Fitting an antibody to the arginines of VNG_2274C

One arginine stands out on the UPF0213 protein VNG_2274C. It sits on a helix just past two other arginines, and the starting antibody Fv reached it with both its heavy chain (HC) and its light chain (LC). All structures and outcomes here were computed rather than measured, so real binding may differ.

Target: MHHVYVIECSDGTYYTGYTTDVQRRVAEHNAGDGAKYTRGRTPVTLRHTESFDSKSEAMRREYRIKQLSRAQKEALF

Starting Fv: VH: QVQLVESGGGLVKPGGSLRLSCVSSGFTLSKSEISWVRQAPGGGLEWVANIYVKVGFAYYVDSVKGRFTSSRDNTKNSLFLQLNSLRAEDTGIYYCTRSYGDDFNWGQGTLVTVSS VL: DVVLTQSPLSLPVILGQPASISCRSSQSLVLGDGDVFLNWFQQRPGQSPRRLIYKASNLDSGVPERFSGSGSGTDFTLEISRVEAEDVGIYYCMQDLVELDTFGQGTKVEIK

A model of the two together, with the target as the first chain:
């Protein structure tokens, strides 16, 4: 199962990512082992997830969510 | 067997409203991406709206934002597209489409004519 | 917005001969895992469109093998190896990577 997620960083900004295990990935972000962007912006909070049968569908959706404005992302929550 | 059937088209004056429906069978609506695509008379295809049914979110082409709104029948495999403040340039055949995995399906279309 | 430009817009063809349609995207349609988000549709006179090709080169179910797609990045091609009378219609490329999805202008294929 493939997941797209949106987390809220400690500075109130959002980060969109892809994973096969959302709980593990959020823990990695909070441990400083996540993305470059989220280092120094912990703790992070999970705000949104979407699940897909294929990696291709998940990656396409991740790309599309990354293009959303802040207000559009908040509408997903 | 997957089917999509559009209805609700008709003749209206500029500024009028219509409600289109997309009735689906043979698949679970909430697991699919549903879209609306229109075609002006003698013209090309234009993507109008993408509907993410599971999350309750929709994207619209700029020319219809604020005028067109998607909604869902809670108990049925039906999506609706409310067309408000219609303009002559909205005239065309409106298709609903379904995407799921490697599958892609078109309905037969419903005609919307906006004319004085 | 992604603009797809088809060439030619009108394509007179000879039965039994090959035909080719180009589609150029204003930006890359390839993601990092190599997947390509370019599709081809056919609309016969008086009918709803149908998909022929997805992810640039995969034939959709029930589509004759005389149709093939190729390309990556920004340049894509639809080919018909031997044109048949039933191939008359309008052909559209479509991208489904960048929201909102967009179509090319269409290429009208007609028999000489």

Numbering runs sequentially along each chain. Antibody residues are marked HC or LC, and unmarked residues belong to the target.

That arginine is R64, and its neighbours are R60 and R61. Around them lie polar S56, acidic E57 and the greasier M59 and Y63. Farther out are D53 and L68 in loops, H48 and E50 on a strand, and helical A75 and L76. Each round was compared with the baseline, the best design up to that point.

Round 1 swapped G to A at HC position 101, in CDR-H3, and F to P at LC position 37, in CDR-L1. The computed result was strongly negative for binding. The glycine's backbone had hydrogen bonded to E57 and the phenylalanine had rested against R60, but the variant could not be placed reliably. Proline removes the ring and constrains the backbone, a plausible cost, though either swap could be responsible. Neither was kept.

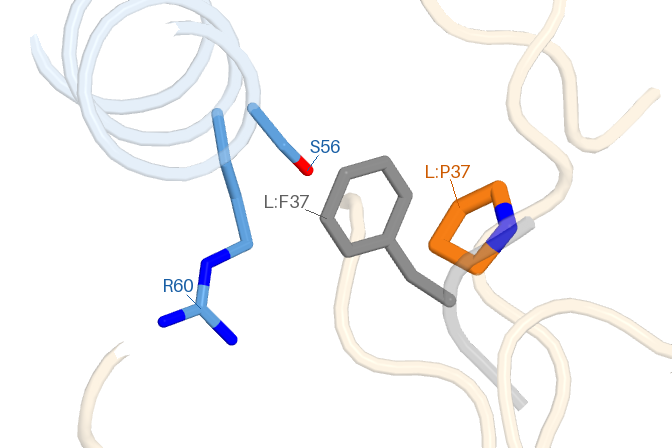
F to P at LC position 37 near S56 and R60, with the old side chain gray, the new one orange and target residues blue. Dashes in these pictures mark polar contacts in a single prediction; a bond that most other predictions lack is treated as absent in the text.

Round 2 tried V to N at HC position 55, in CDR-H2, with V to I at LC position 98, in CDR-L3. Predicted binding strength shrank sharply. The HC valine had lain against H48 and E50, and the LC valine against Y63. No trustworthy arrangement emerged for the variant, so contacts could not explain the drop, and the baseline stood.

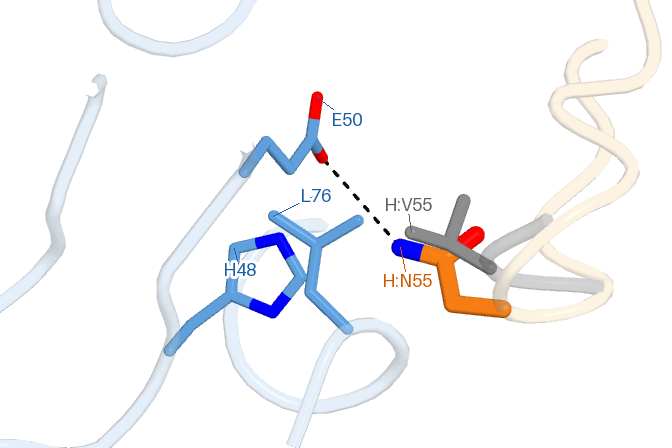
V to N at HC position 55, with H48, E50 and L76.

Round 3 changed L to D at LC position 97, in CDR-L3. Modelled engagement of the target waned severely. The leucine had leaned on Y63 while its backbone hydrogen bonded to R64. The variant found no convincing position and was dropped. A short, charged side chain is probably a poor substitute for leucine against an aromatic ring.

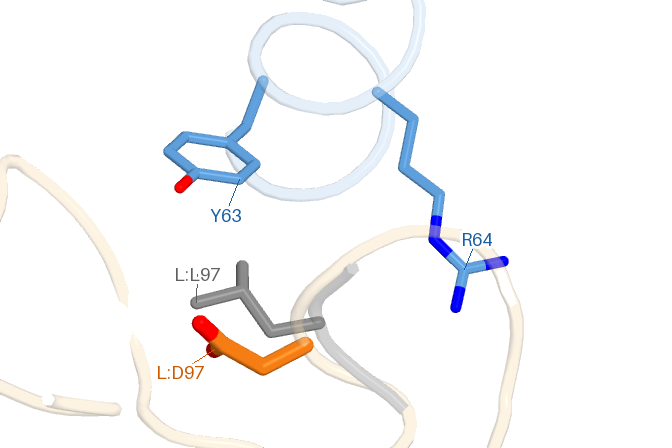
L to D at LC position 97, overlaid on the earlier complex beside Y63 and R64.

Round 4 made one swap, D to N at LC position 33, in CDR-L1. Its predicted effect on binding was about neutral. Both side chains touched M59, although LC V98 lost its contact with Y63. The charge here seemed to matter little, and the baseline kept its aspartate.

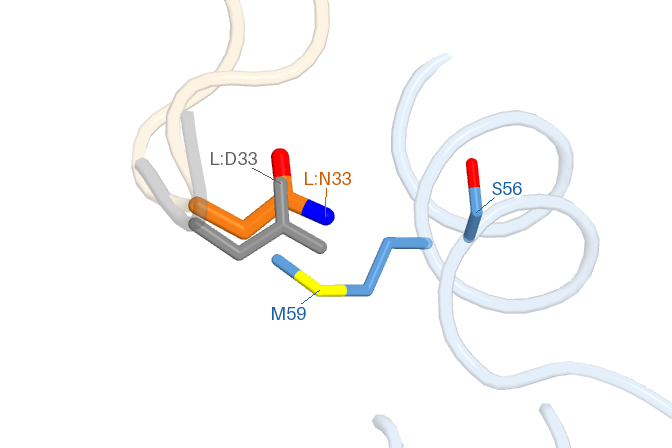
D to N at LC position 33, near S56 and M59.

Round 5 paired G to I at HC position 101 with E to Q at LC position 99, in CDR-L3. The variant was predicted to perform better than the baseline. Isoleucine kept the backbone bond to E57 and added packing against S56, E57 and R60, where glycine had no side chain to offer. Glutamine stayed against R64 without glutamate's salt bridge.

Nearby, LC D96 gained a salt bridge to R60, HC Y100 traded its hydrogen bond to D53 for packing on E57, and HC V55 left H48. The fuller fit along the helix may explain the gain, but the swaps were not tested apart. Both entered the baseline.

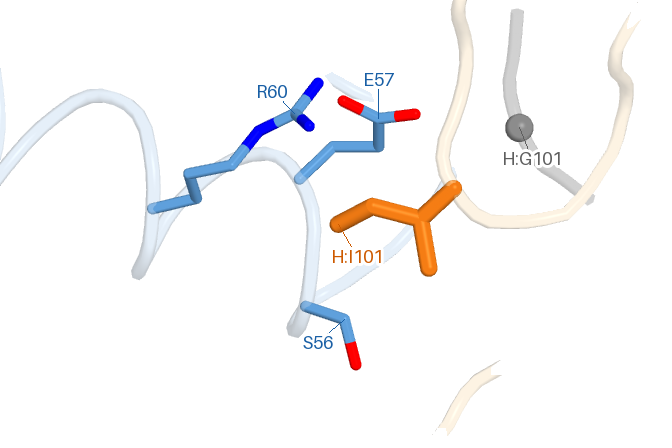
G to I at HC position 101 beside S56, E57 and R60, with the old binder overlaid on the new complex.

Round 6 swapped L to A at LC position 31, in CDR-L1. This greatly weakened predicted affinity. Leucine had spanned M59 and Y63, whereas alanine made no lasting contact, and HC I101 also came off R60. New contacts from LC D33 to M59 and LC F37 to S56 apparently could not replace that hydrophobic cover. The leucine stayed.

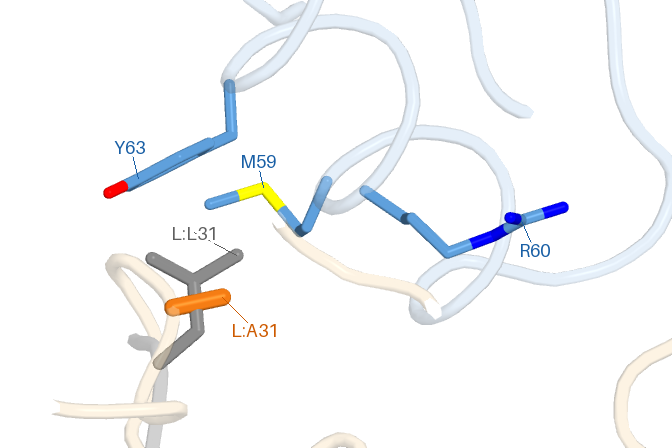
L to A at LC position 31, with M59, R60 and Y63.

Round 7 combined V to L at LC position 98 with D to L at LC position 101, both in CDR-L3. Against the baseline, the pair was computed to be negative for binding. At 98, where valine now only grazed the target, leucine reached Y63 and bonded to R64 through its backbone. At 101, a salt bridge to R64 gave way to a faint touch, and LC Q99 lost R64 too. The missing charge pair may have outweighed the new packing. Both swaps were discarded.

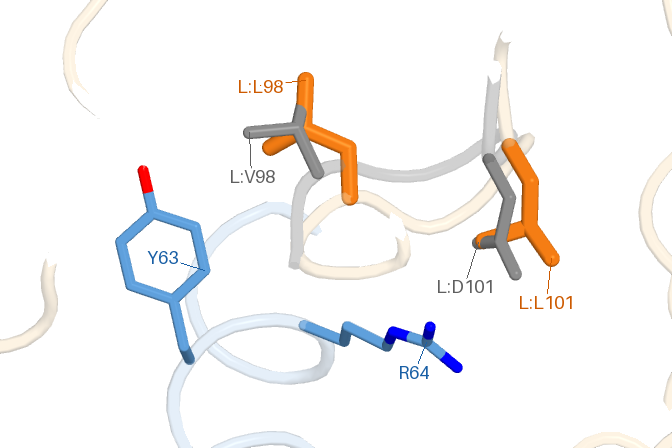
V to L at LC position 98 and D to L at LC position 101, beside Y63 and R64.

Round 8 tried Y to Q at HC position 52, in CDR-H2, and I to Y at HC position 101. Expected binding strength fell. Glutamine still lay against R61 but lacked the old hydrogen bond to R64. The new tyrosine contacted D53, S54 and E57, bonding to the backbone of D53, but gave up S56, R60 and the backbone bond to E57. LC D96 also lost its salt bridge. Either swap may have loosened the hold on the arginines, and neither was kept.

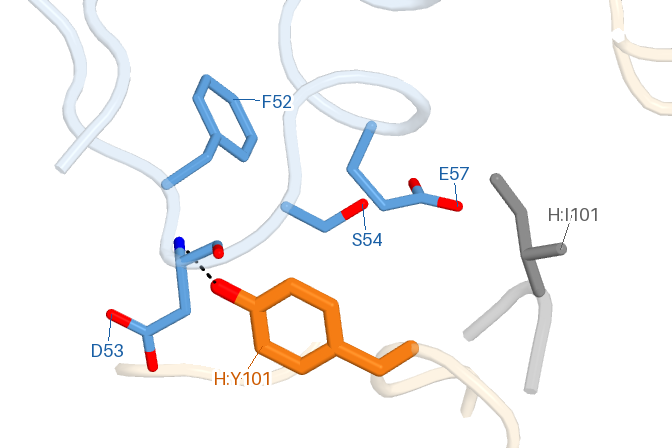
I to Y at HC position 101 near F52, D53, S54 and E57, with the old binder overlaid on the new complex.

Round 9 swapped Q to N at LC position 99 and D to L at LC position 101. Predicted engagement waned. Asparagine rested on R64 as glutamine had, and HC S99 gained a backbone bond to R60, but leucine again forfeited the salt bridge to R64. That loss, shared with round 7, pointed to the aspartate's value without isolating it. The baseline held.

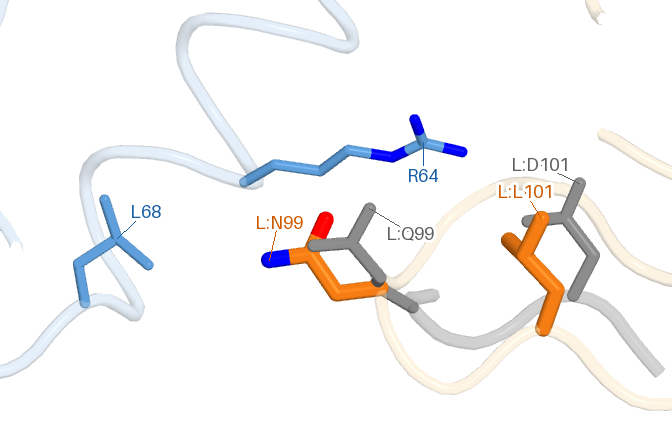
Q to N at LC position 99 and D to L at LC position 101, with R64 and L68.

Round 10 changed Y to H at HC position 52 and Y to N at HC position 59, both in CDR-H2. The modelled effect was a large reduction in binding. Histidine only brushed E50 and R61, with no bond to R64, and asparagine lost the old contact with L68. CDR-H3 shed some packing on S56 and E57 as well. The smaller side chains probably lacked the reach, and both tyrosines stayed.

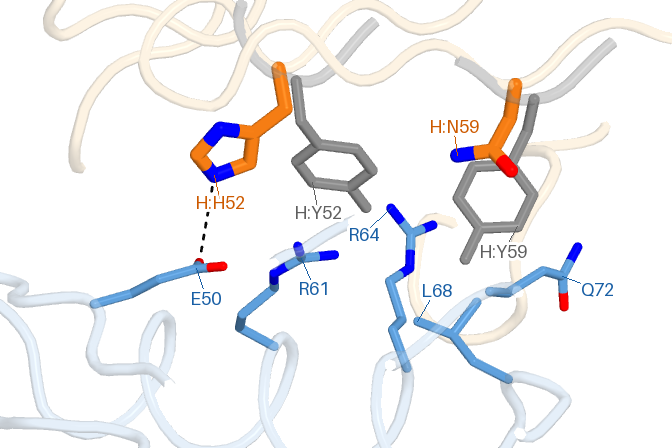
Y to H at HC position 52 and Y to N at HC position 59, amid E50, R61, R64, L68 and Q72.

Round 11 paired Y to D at HC position 52 with F to Y at LC position 37. The variant was predicted to perform far worse than the baseline. Aspartate formed a salt bridge with R61, but sat near the like charge of E50 and missed R64. The LC tyrosine kept R60 and hydrogen bonded to the backbone of S56, while HC I101 lost its packing on S56 and its bond to E57. The new polar contacts seemed a poor trade, and the pair was dropped.

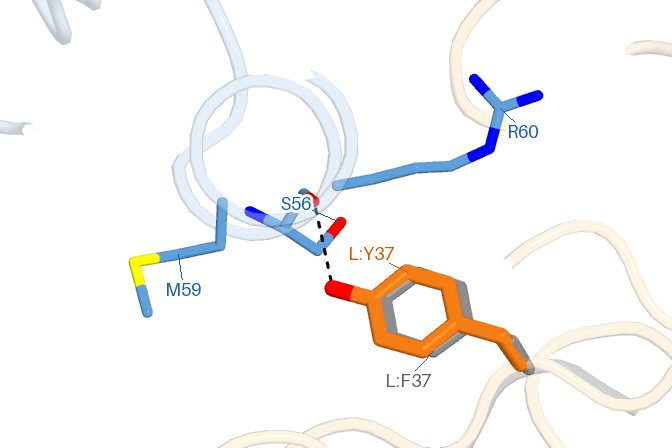
F to Y at LC position 37, with S56, M59 and R60.

Round 12 tried F to I at HC position 57, in CDR-H2, and D to N at LC position 96, in CDR-L3. This improved predicted affinity. The phenylalanine had by now been only skimming L68, Q72 and A75, whereas isoleucine settled against A75. Asparagine gave up the salt bridge to R60 but preserved the backbone bonds to R60 and R64. A snugger hydrophobic fit may have helped, though the credit belonged to the pair. Both were carried forward.

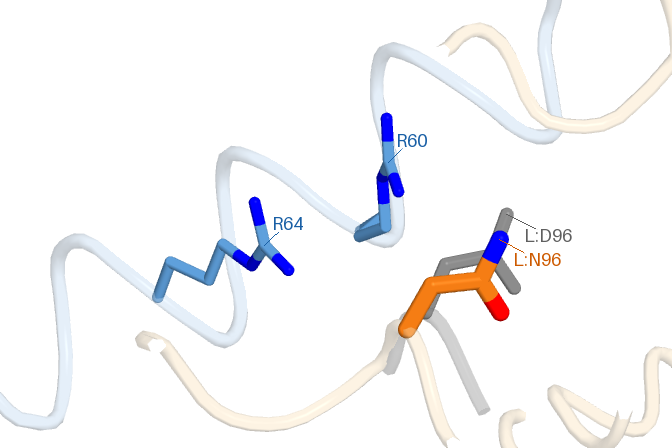
D to N at LC position 96, beside R60 and R64.

Round 13 swapped Y to M at HC position 59 and F to D at LC position 37. The computed outcome was heavily negative for binding. Methionine did not hold L68, and aspartate hardly reached R60 despite its opposite charge. HC E33 gained a salt bridge to R61, HC V55 shifted from E50 to A75 and L76, and HC Y52 lost its bond to R64. Removing both rings apparently unsettled the interface, so the baseline stood.

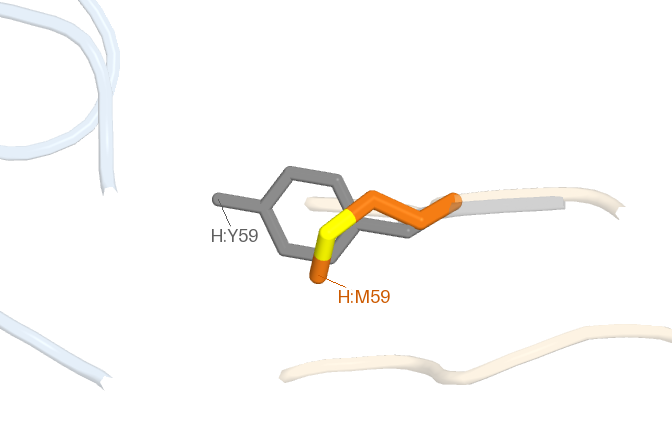
Y to M at HC position 59, with the old binder overlaid on the new complex and no target residue near enough to draw.

Round 14 changed L to Q at LC position 97. Predicted binding strength shrank a great deal. Glutamine kept both the Y63 packing and the backbone bond to R64, so the contacts did not explain it. Together with round 3, the result suggested that this spot needs a nonpolar side chain. Leucine remained.

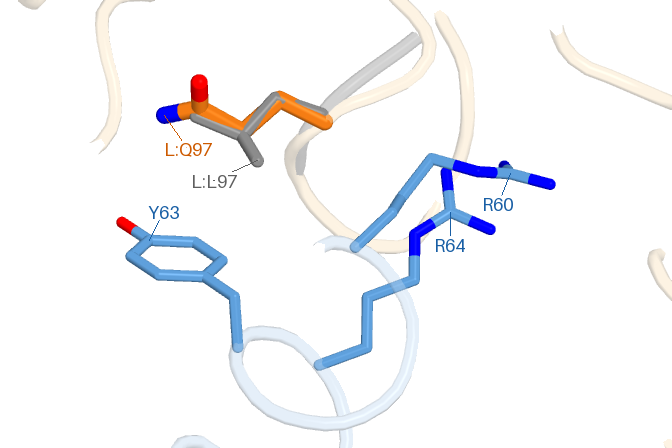
L to Q at LC position 97, with R60, Y63 and R64.

Round 15 swapped E to Q at HC position 33, in CDR-H1. Modelled engagement fell away steeply. The baseline glutamate bridged to R60 and R64, despite lying close to acidic E57. Glutamine merely grazed R60, and CDR-H3 lost packing on E57 and R60. Since the two side chains are so similar in shape, the charge was very likely what mattered, and glutamate stayed.

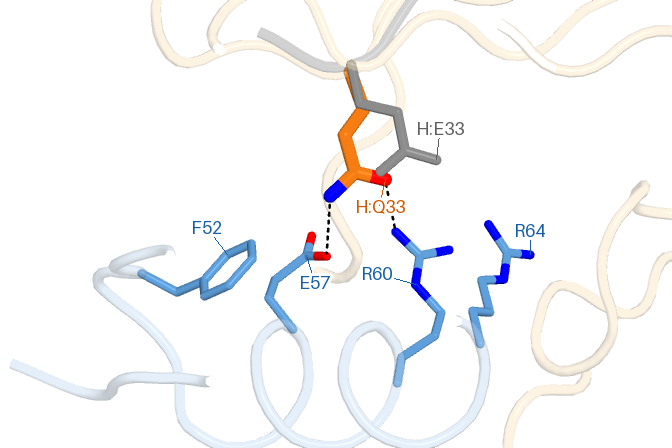
E to Q at HC position 33, among F52, E57, R60 and R64.

Round 16 tried Y to L at HC position 100, in CDR-H3. The predicted effect on binding was an improvement. Leucine lay against E57 as tyrosine had, and HC K31 gained a salt bridge to D53. The smaller side chain may have let CDR-H1 approach that target loop. The swap joined the baseline.

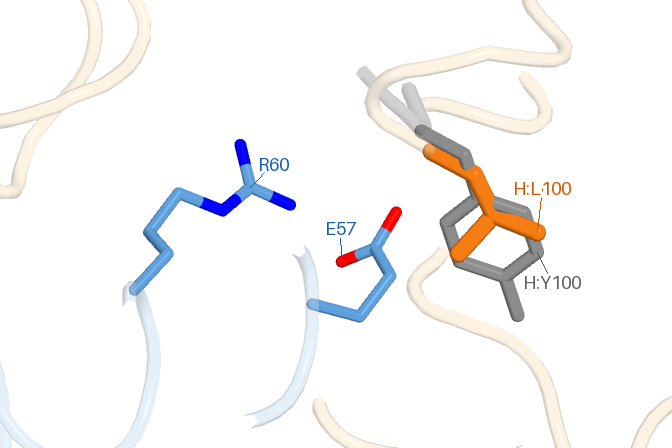
Y to L at HC position 100, near E57 and R60.

Round 17 combined Y to E at HC position 52 with I to R at HC position 101. The variant was expected to perform much worse than the baseline. Glutamate paired with R61 but, like every replacement at 52, missed R64. Arginine touched D53 and E57 and kept the backbone bond, yet abandoned S56 and R60. HC K31 lost D53 and HC L100 lost E57. The added charges seemed unable to replace the earlier fit, and neither was kept.

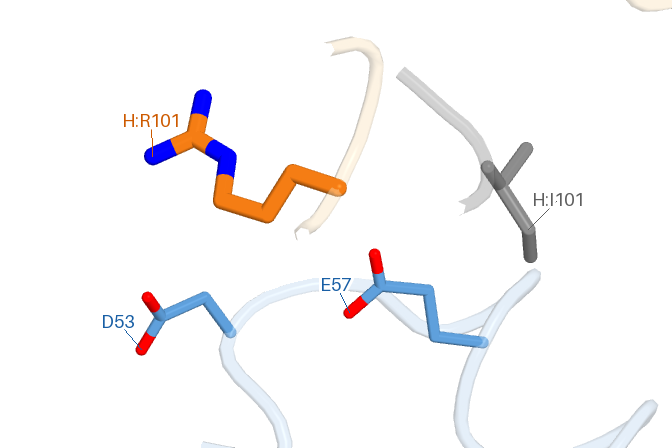
I to R at HC position 101 beside D53 and E57, with the old binder overlaid on the new complex.

Round 18 swapped K to R at HC position 31, in CDR-H1, and I to K at HC position 101. This sharply weakened predicted affinity. Arginine lost the salt bridge to D53 and only brushed M1 and S51. The new lysine touched D53 but left S56, E57 and R60, and HC L100 came off E57. As in round 17, a long positive side chain appeared to stray from the helix. The baseline was unchanged.

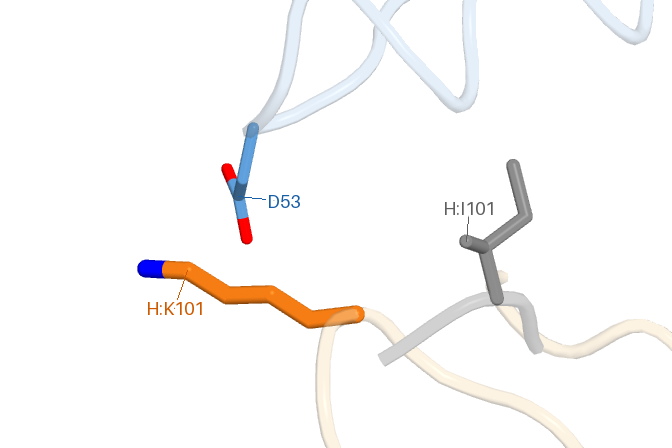
I to K at HC position 101 beside D53, with the old binder overlaid on the new complex.

The best design overall came from round 16 and carried HC I57, HC L100, HC I101, LC N96 and LC Q99. It was predicted to bind far better than the start, with a confidently modelled interface.

Final Fv: VH: QVQLVESGGGLVKPGGSLRLSCVSSGFTLSKSEISWVRQAPGGGLEWVANIYVKVGIAYYVDSVKGRFTSSRDNTKNSLFLQLNSLRAEDTGIYYCTRSLIDDFNWGQGTLVTVSS VL: DVVLTQSPLSLPVILGQPASISCRSSQSLVLGDGDVFLNWFQQRPGQSPRRLIYKASNLDSGVPERFSGSGSGTDFTLEISRVEAEDVGIYYCMQNLVQLDTFGQGTKVEIK

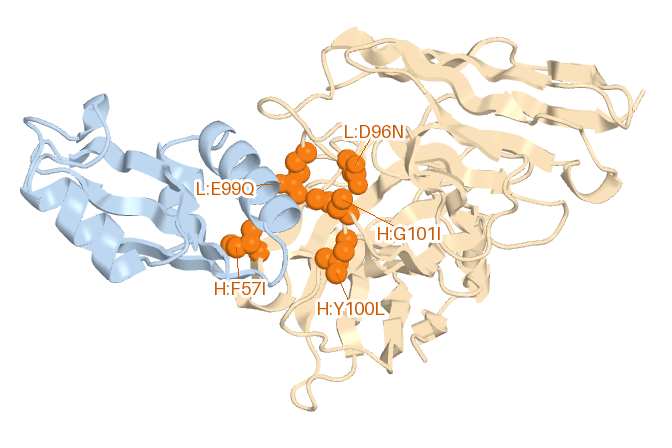
The whole final complex, with the target pale blue, the binder pale orange and side chains that differ from the start as orange spheres.

The predictions favored a binder that meets R60 and R64 with well-placed acids and covers the surrounding helix with nonpolar side chains. The clearest needs, each shown by single swaps, were glutamate at HC 33 for those arginines, leucine at LC 31 over M59 and Y63, and leucine at LC 97 against Y63. Leucine also beat tyrosine at HC 100, beside E57.

Paired swaps gave softer support to isoleucine at HC 101 along the helix and at HC 57 against A75, aspartate at LC 101 for R64, and lysine at HC 31 for D53. They also favored keeping HC Y52 at R61 and R64, HC Y59 on L68 and LC F37 on R60. Neutral amides served at LC 96 and 99, so not every salt bridge was needed. The changes to avoid, on these predictions, were neutralizing HC 33, shrinking LC 31, making LC 97 polar, trading those aromatic rings for charges, and putting a long basic side chain at HC 101.